Design review of a nanobody against a DUF1905 domain-containing protein

The target is a DUF1905 domain-containing protein from Pseudomonadota.

Target sequence: MLDETFRAKVWTQESTGAWHFVTLPANLSKRIRTLTAGQLKPFGSFRVKARTGLTRWETSLFHDSKRDAFLLPVKADVRRKEKIKIGDAIEVSVSFDLPG

Starting nanobody, numbered sequentially along the chain: QVQLQESGGGTVQPGGSLKLSCSAAPEIASSLKSMGWFRQAPGQEREFVAGIYLEPLLTYYADSVKGRFTISRDNAMNAVYLQMNSVKAEDTAVYYCAAGRGYGNVYNPKKWDYWGQGTQVTVSS

The predicted pose of the binder on its target:
């Protein structure tokens, strides 16, 4: 079981305009890569539980090989409930069971 | 009805370049989350080459092609491309386009929902 809290700025990809992300810190991303290296290849994602403020959601955590970091989607309903905009720094918790 | 159409295969010299294309039929395009390329040489299992998530837009490569091949997408045409540079004899194979409605273990061919017919790439001097 991994359960970690971090702060990150919300950003978006221009190509779609819809998806918003936070990037996990480098040290946390390395730890997750190490813990999952034997069971996930670079082209992979896995389900996580996320929380910011009073809102919880389930989503996929994506490895971005270009950034060498993991990306967490911040869904539209989460952004609406928590009044999150591009550029905002938010505190986010992510949790998942370690792959067996 | 053809749901994925590959093109661009052929013969290329070692060290040369070739570009493969794959287009998705309109009736499946809106459901897709991922597209990718696999290849199969005679007597071998089909192996992952490159993949792209359509949203978020992220790219991934097998170690054997990293730095030599580039996967890209044309959003307007529901198409993906595989630019093959610095090709080697071991790149000789039938290349298959694949598309999927989900995310997951892309190395497992059973996780892909649609497959093209395949296009031959032959690297010979």
């Amino acid at each position: 079981m991994l359960d970690e809290t971090f702060r990150a700025k919300v950003w978006t990809q221009e190509s779609t305009g819809a998806w918003h992300f936070v990037t996990l810190p480098a040290n946390l991303s390395k730890r997750i890569r190490t813990l999952t290296a034997g069971q996930l290849k670079p082209f992979g994602s896995f389900r996580v539980k996320a929380r910011t403020g009073l809102t919880r959601w389930e989503t996929s955590l994506f490895h971005d090989s270009k950034r060498d970091a993991f990306l967490l989607p911040v869904k539209a309903d989460v952004r609406r409930k928590e009044k999150i905009k591009i550029g905002d720094a938010i505190e986010v918790s992510v949790s998942f069971d370690l792959p067996g | 009805q053809v749901q994925l159409q590959e093109s661009g295969g052929g013969t290329v010299q070692p060290g040369g370049s070739l570009k493969l294309s794959c287009s998705a039929a309109p009736e499946i395009a809106s459901s897709l989350k991922s597209m990718g390329w696999f290849r199969q040489a005679p007597g071998q299992e089909r192996e992952f080459v490159a993949g792209i998530y359509l949203e978020p837009l992220l790219t991934y490569y097998a170690d054997s092609v990293k730095g030599r091949f580039t996967i890209s997408r044309d959003n307007a045409m529901n198409a993906v491309y595989l630019q093959m540079n610095s090709v080697k004899a071991e790149d000789t194979a039938v290349y298959y386009c694949a598309a999927g409605r989900g995310y997951g273990n892309v190395y497992n061919p059973k996780k892909w929902d649609y497959w093209g017919q395949g296009t031959q790439v032959t690297v010979s001097s």

All structures here are computed models, and the binding outcomes drawn from them are predictions, not measurements.

1. Y103F+N105W+Y107Q changes CDR3 of the starting nanobody, which has no reliable placement on the target from which to read contacts. For predicted binding, the combination is highly beneficial, and it becomes the current lead. F103 rests against target W19 and F62, W105 spreads over target T36, P42, F43, G44 and F46, and Q107 meets target F43. The broad indole of W105 plausibly anchors the loop on this largely nonpolar patch, although the variant does not separate the three mutations.

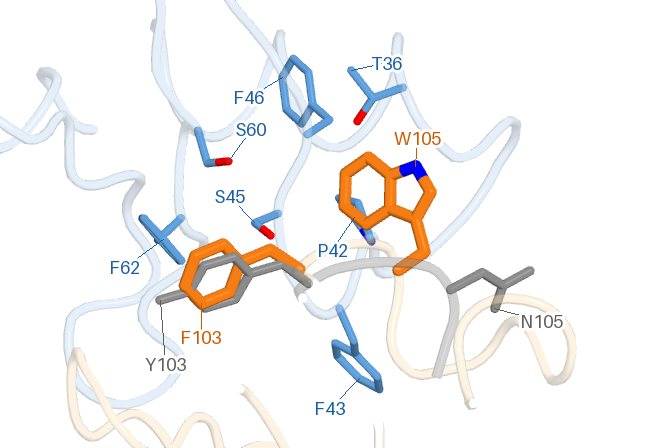
N105W and Y103F near target T36, P42, F43, F46 and F62, with old side chains in gray, new ones in orange and target residues in blue. Here and below, any dashes link polar atoms that lie close in one sampled model; the discussion ignores those that don't recur across predictions.

2. L58I alters a CDR2 leucine that lies against target F62 and D64. The predicted effect on binding is favorable, and the mutation is carried forward. I58 keeps only the contact with target F62, while binder Y60 gains a hydrogen bond to the backbone of target G44. Branching closer to the main chain may shift CDR2 enough to allow that bond.

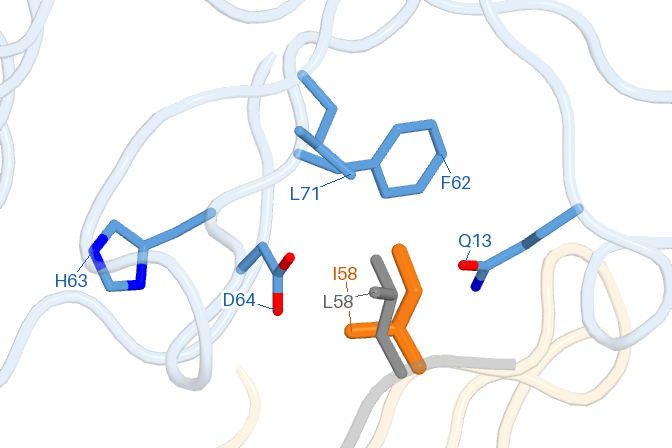
L58I beside target F62, H63, D64 and L71.

3. I58L+R101K+W112Y restores leucine where I58 touches target F62, and changes two CDR3 residues that make no lasting contact with the target. The variant is predicted to enhance affinity and becomes the current lead. L58 still touches target F62, K101 and Y112 stay off the interface, and binder Y60 loses its bond to target G44. These contacts do not explain the gain. Since this design differs from variant 1 only by R101K+W112Y, that pair appears to help indirectly, perhaps through the shape of CDR3.

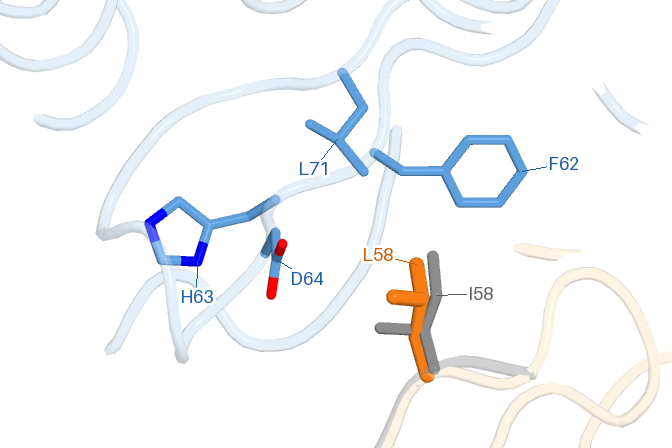
I58L beside target F62, H63, D64 and L71.

4. E55F+V106I+Q107W replaces a CDR2 glutamate that touches and hydrogen-bonds to target W19, along with two CDR3 residues lying on target F43. V106 also pairs its backbone with that of target F43, and Q107 bonds to the backbone of target K41. Relative to the current lead, predicted binding deteriorates sharply, and the variant is dropped. I106 and W107 preserve those interactions, with W107 also leaning on target K41. F55 touches target T16 and W19 but cannot accept the hydrogen bond, a possible cost that the added bulk does not repay.

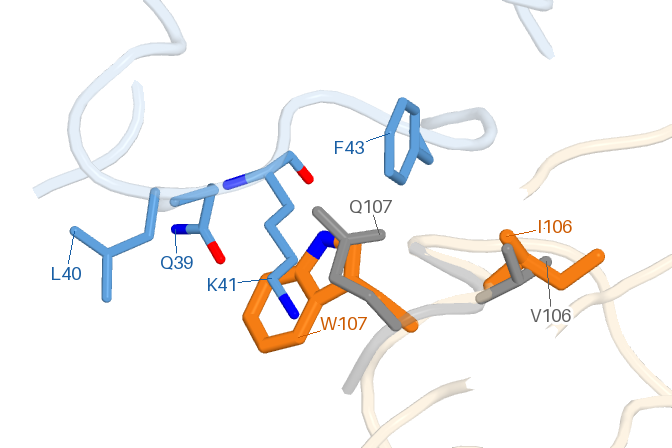
Q107W and V106I with target Q39, L40, K41 and F43.

5. L57I+Y60W+G104H changes three hydrogen-bonding positions. In CDR2, L57 touches target S15 and pairs with its backbone, while Y60 lies against target F43, G44 and H63 and bonds to the H63 backbone. In CDR3, the G104 backbone bonds to both the backbone and side chain of target S45. Predicted affinity decreases greatly, so the lead stands. The nanobody no longer has a dependable position on the target. Tryptophan lacks the tyrosine hydroxyl, and histidine may crowd the close approach that glycine allows, so either could be responsible.

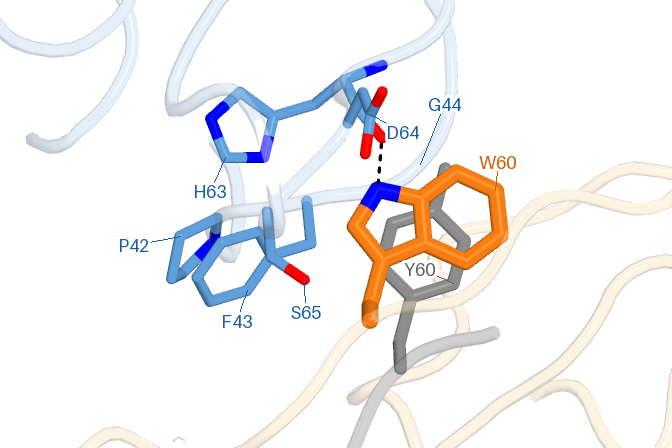
Y60W among target F43, G44, H63 and D64.

6. E55W+P56Y+G104L enlarges E55, which bonds to target W19, and G104, which bonds to target S45. It also replaces the CDR2 proline nestled against target T16, W19, F21 and F62. The computed outcome for binding is a steep decline, and nothing is kept. The modeled complex is too uncertain to show new contacts. Large side chains probably overfill a close-fitting surface, and removing proline and glycine may also reshape both loops.

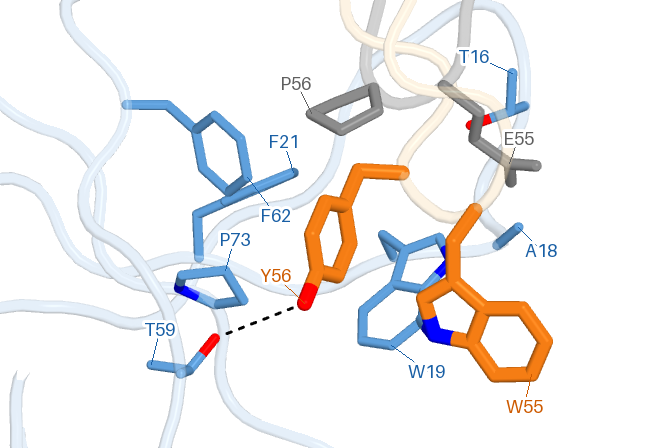
P56Y and E55W with target T16, W19, F21 and F62.

7. S34T+Y53I+P109V changes S34 in CDR1 and P109 in CDR3, neither in steady contact with the target, and Y53 in CDR2. That tyrosine touches target G44, S45 and F62 and hydrogen-bonds to the S45 backbone and side chain. As far as modeled binding goes, the set is beneficial, and it becomes the current lead. I53 keeps target G44 and F62 but gives up the hydrogen bonds, while T34 and V109 remain off the interface. Binder W105 now reaches target S45, and binder L58 reaches target D64. A smaller nonpolar residue at 53 may let the loops settle closer, though the other two mutations could contribute.

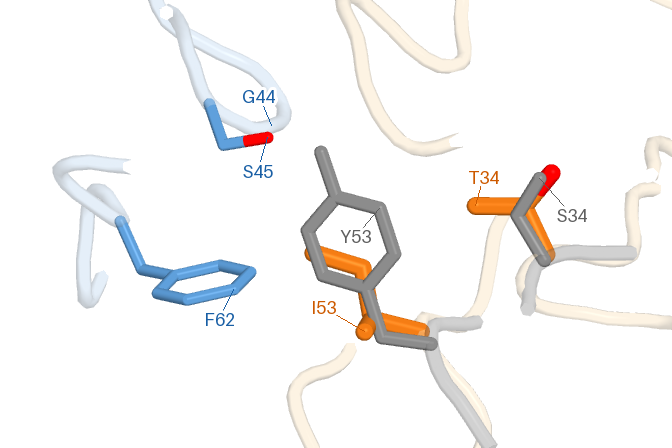
Y53I and S34T, shown with target G44, S45 and F62.

8. E55V+P56F+Q107I removes the side chains that hydrogen-bond to target W19 and the target K41 backbone, plus the proline against target W19, F21 and F62. The expected effect on binding is strongly unfavorable, and the lead is unchanged. V55 touches target W19 without the bond, I107 moves to target P42, and binder framework D63 loses its salt bridge to target K41. F56 keeps the aromatic contacts and adds a backbone bond to target Q13, while binder W105 gains target L40. As in variant 4, new nonpolar surface seems a poor trade for polar interactions.

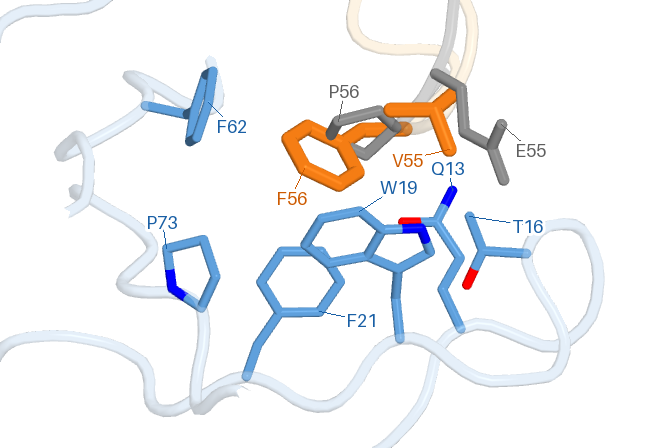
P56F and E55V with target Q13, W19, F21 and F62.

9. L57E+Y60F+W105Q affects L57, which now only grazes target Q13, and Y60, which lies on target F43 and G44 and bonds to the target H63 backbone. It also replaces W105, which covers target T36 and P42 through F46. The variant is predicted to lower affinity greatly and is set aside. No well-defined complex emerges. Loss of the tyrosine hydroxyl and loss of the indole are both plausible causes, and the new charge at 57 may add to them.

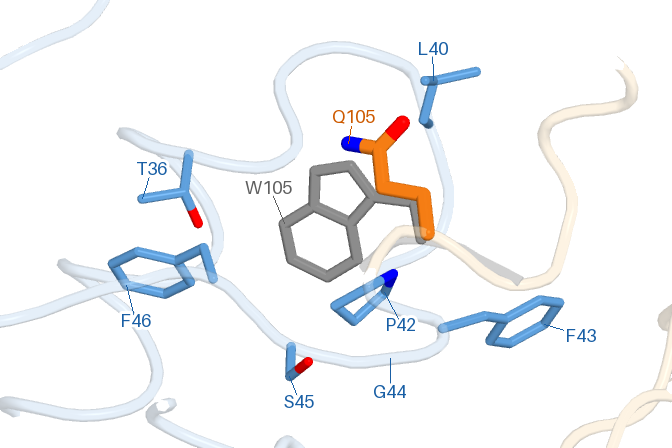
W105Q, overlaid on the earlier design's pose, with target T36, P42, F43 and F46.

10. L58F+Y60L+F103L changes L58, against target F62 and D64, Y60, bonded to the target H63 backbone, and F103, against target F62. Compared with the current lead, modeled binding deteriorates severely, and the mutations are discarded. The nanobody cannot be placed with confidence. All three replacements are hydrophobic, which suggests that this surface also needs particular shapes, or the hydrogen bond from Y60.

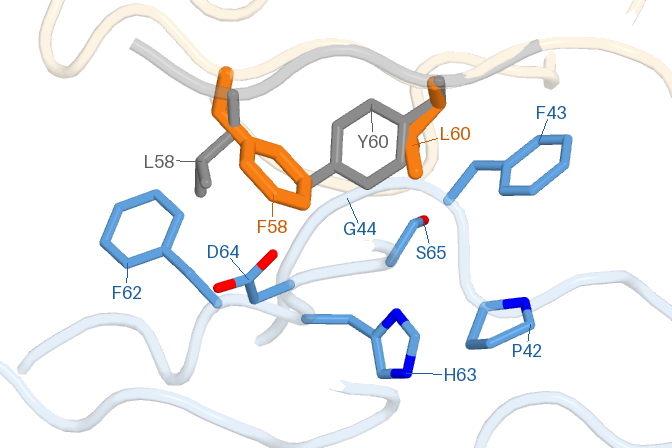
L58F and Y60L, overlaid on the earlier design's pose, with target F43, G44, F62, H63 and D64.

11. F103Y+W105N+Q107Y returns three CDR3 positions to their starting residues. In the lead, F103 touches target F62, W105 covers the patch around target F43, and Q107 touches that same phenylalanine and bonds to the target K41 backbone. Computed affinity falls steeply, so the lead is retained. Like the starting design, the variant has no settled binding mode. The mutations gained since variant 1 apparently cannot hold the interface on their own.

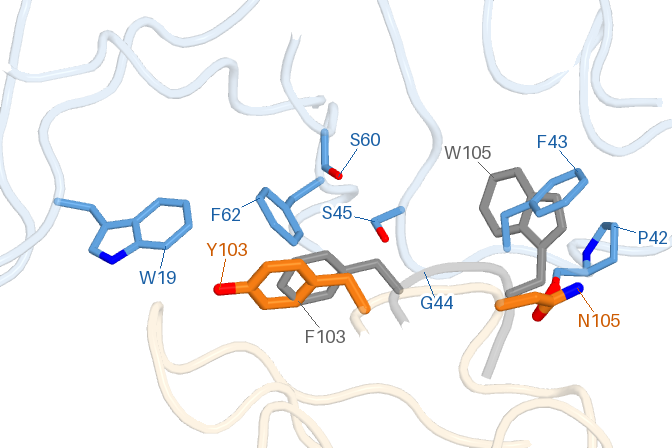
W105N and F103Y with target W19, P42, F43, S45 and F62.

12. P56I+L57G+W105N replaces the proline on target W19, F21 and F62, the leucine grazing target Q13, and the tryptophan over the target F43 patch. The predicted result is a decline in binding, and the variant is not adopted. I56 keeps the aromatic contacts and adds target T16, while G57 brushes target S15. N105 only skims target L40, K41, F43 and S45, and binder I53 loses target G44. The thinner packing at 105 is a likely cost, although a complex still forms in the model without the indole.

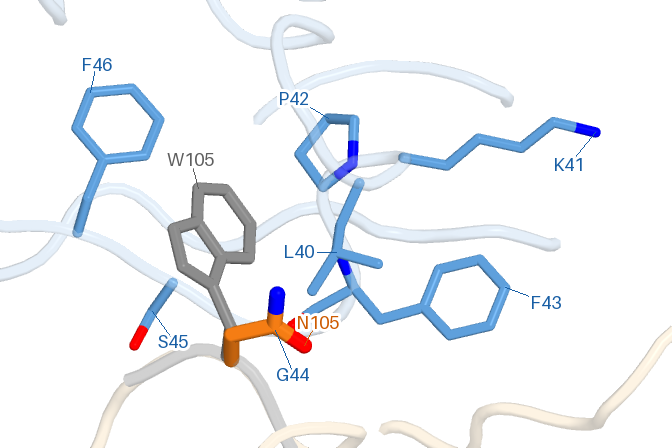
W105N beside target L40, K41, F43 and S45.

13. L57G alone removes a CDR2 side chain whose only target contact is a light touch on Q13. For predicted binding it is highly detrimental, and leucine stays. G57 makes no persistent contact, and binder E55 loses its hydrogen bond to target W19. Glycine probably loosens the loop that positions E55. The milder decline of variant 12, which also contains L57G, suggests that these effects do not simply add.

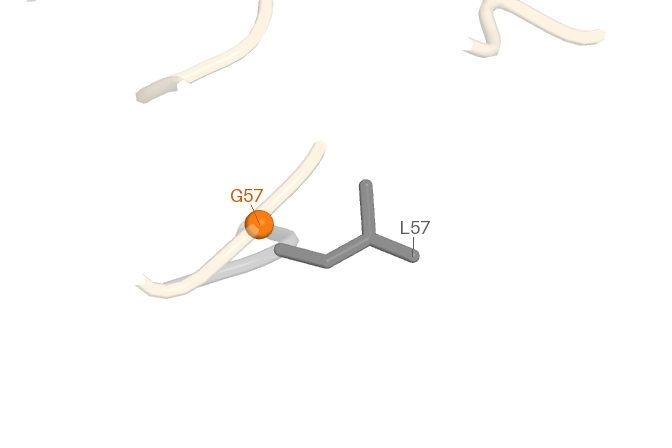
L57G, with no target residue close enough to be drawn.

14. F103Y adds a hydroxyl to the CDR3 ring that rests on target F62. The modeled effect on binding is about neutral, and the lead keeps phenylalanine. Y103 makes the same contact, so either ring seems to serve. This points to positions 105 and 107 as the main source of the loss in variant 11, and probably of the gain in variant 1.

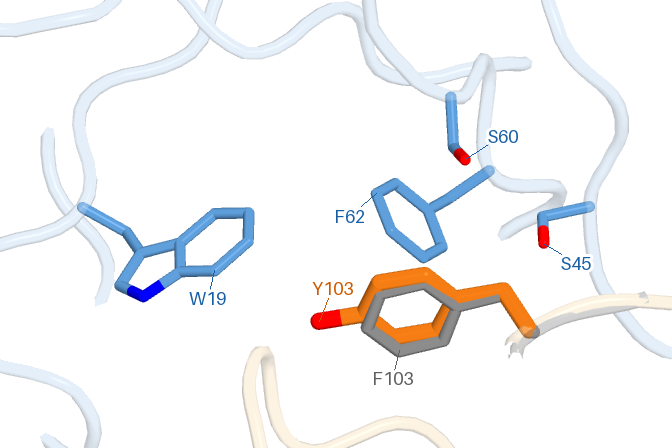
F103Y with target W19, S45, S60 and F62.

15. I53Y+W105N+Q107Y restores starting residues where I53 meets target G44 and F62, W105 covers the target F43 patch, and Q107 bonds to the target K41 backbone. The variant is computed to be strongly affinity-lowering and is not kept. Its placement is too uncertain for contacts to be read. It shares W105N+Q107Y with variant 11, which again implicates that pair, though I53Y may also cost something.

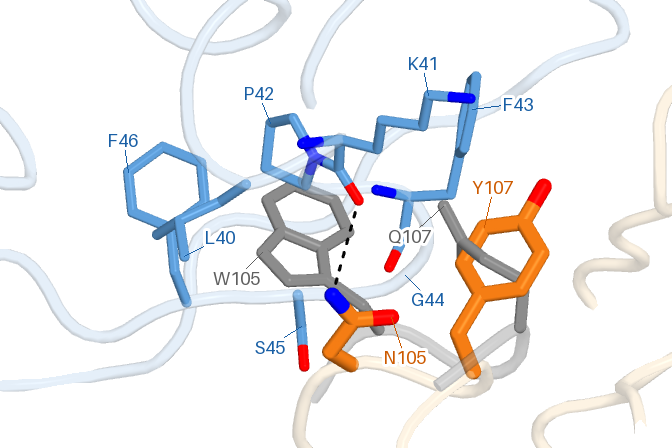
W105N and Q107Y along target L40 through F46.

16. I53L+F103K+G104V changes I53, on target G44 and F62, F103, also on target F62, and the glycine bonded to target S45. Against the current lead, predicted binding is far weaker, and the lead holds. The model finds no convincing arrangement of the two proteins. Lysine brings a charge to a nonpolar contact, and valine may obstruct the backbone pairing, consistent with the other G104 replacements in variants 5 and 6.

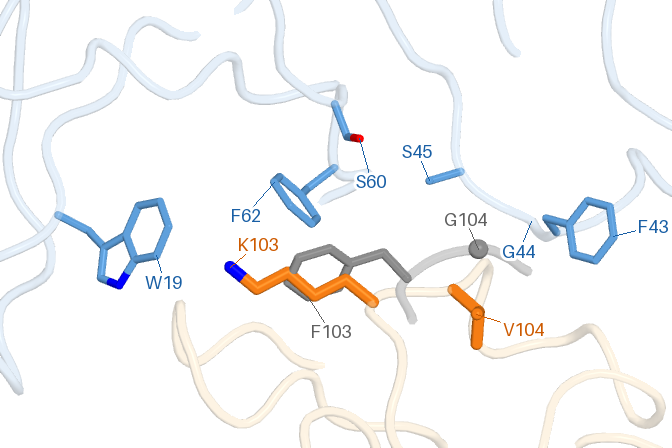
F103K and G104V with target W19, G44, S45 and F62.

17. L57R+Y60L+W105T replaces the leucine near target Q13, the tyrosine on target F43 and G44 that bonds to the H63 backbone, and the tryptophan spanning target T36 and P42 through F46. The expected outcome for binding is a large decline, and the variant is dropped. No trustworthy complex is obtained. The same positions change in variant 9 with the same result, suggesting that what is removed matters more than what replaces it.

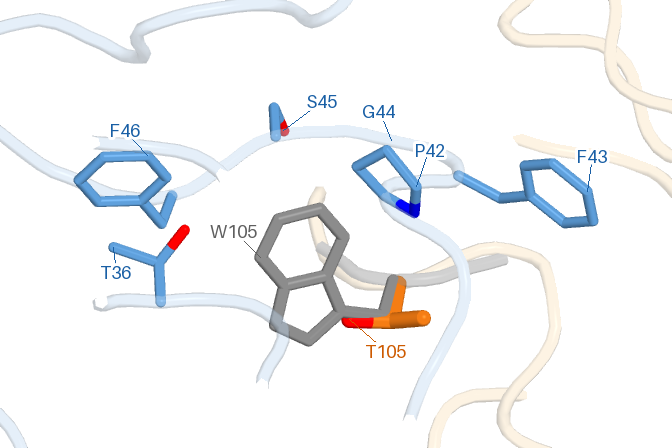
W105T, overlaid on the earlier design's pose, with target T36, P42, F43 and F46.

The best design overall is variant 7, which is predicted to bind far better than the start and has a confidently modeled interface. It carries S34T+Y53I+R101K+Y103F+N105W+Y107Q+P109V+W112Y.

Final sequence: QVQLQESGGGTVQPGGSLKLSCSAAPEIASSLKTMGWFRQAPGQEREFVAGIILEPLLTYYADSVKGRFTISRDNAMNAVYLQMNSVKAEDTAVYYCAAGKGFGWVQNVKKYDYWGQGTQVTVSS

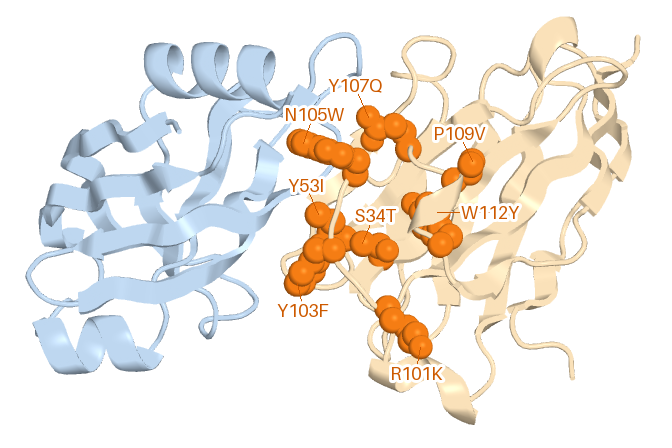
The whole final complex, with the target in pale blue, the binder in pale orange and side chains that differ from the start as orange spheres.

The predictions favor a binder that grips two neighboring parts of the target, the K41 to F46 segment and the aromatic cluster of W19, F21 and F62. Along the segment, they favor a CDR3 with glycine at 104, a broad aromatic at 105, valine at 106 and glutamine at 107. The backbones of 104 and 106 pair with target S45 and F43, and Q107 bonds to the target K41 backbone. The binder framework helps, with F48 against target F43 and D63 forming a salt bridge to target K41.

Around the cluster, they favor aliphatic binder residues at 53 and 58, a compact proline at 56, and phenylalanine or tyrosine at 103. Flanking these are a hydrogen-bond acceptor at 55 for target W19 and a tyrosine at 60 for the target H63 backbone. K101 and Y112 are worth keeping as a pair despite lying off the interface.

The predictions disfavor glycine at binder position 57, added bulk at 104, smaller polar residues at 105, replacement of Y60, and hydrophobic substitutes for E55 and Q107. Of these warnings, only the one against L57G rests on a single mutation, and the rest are inferred from combinations.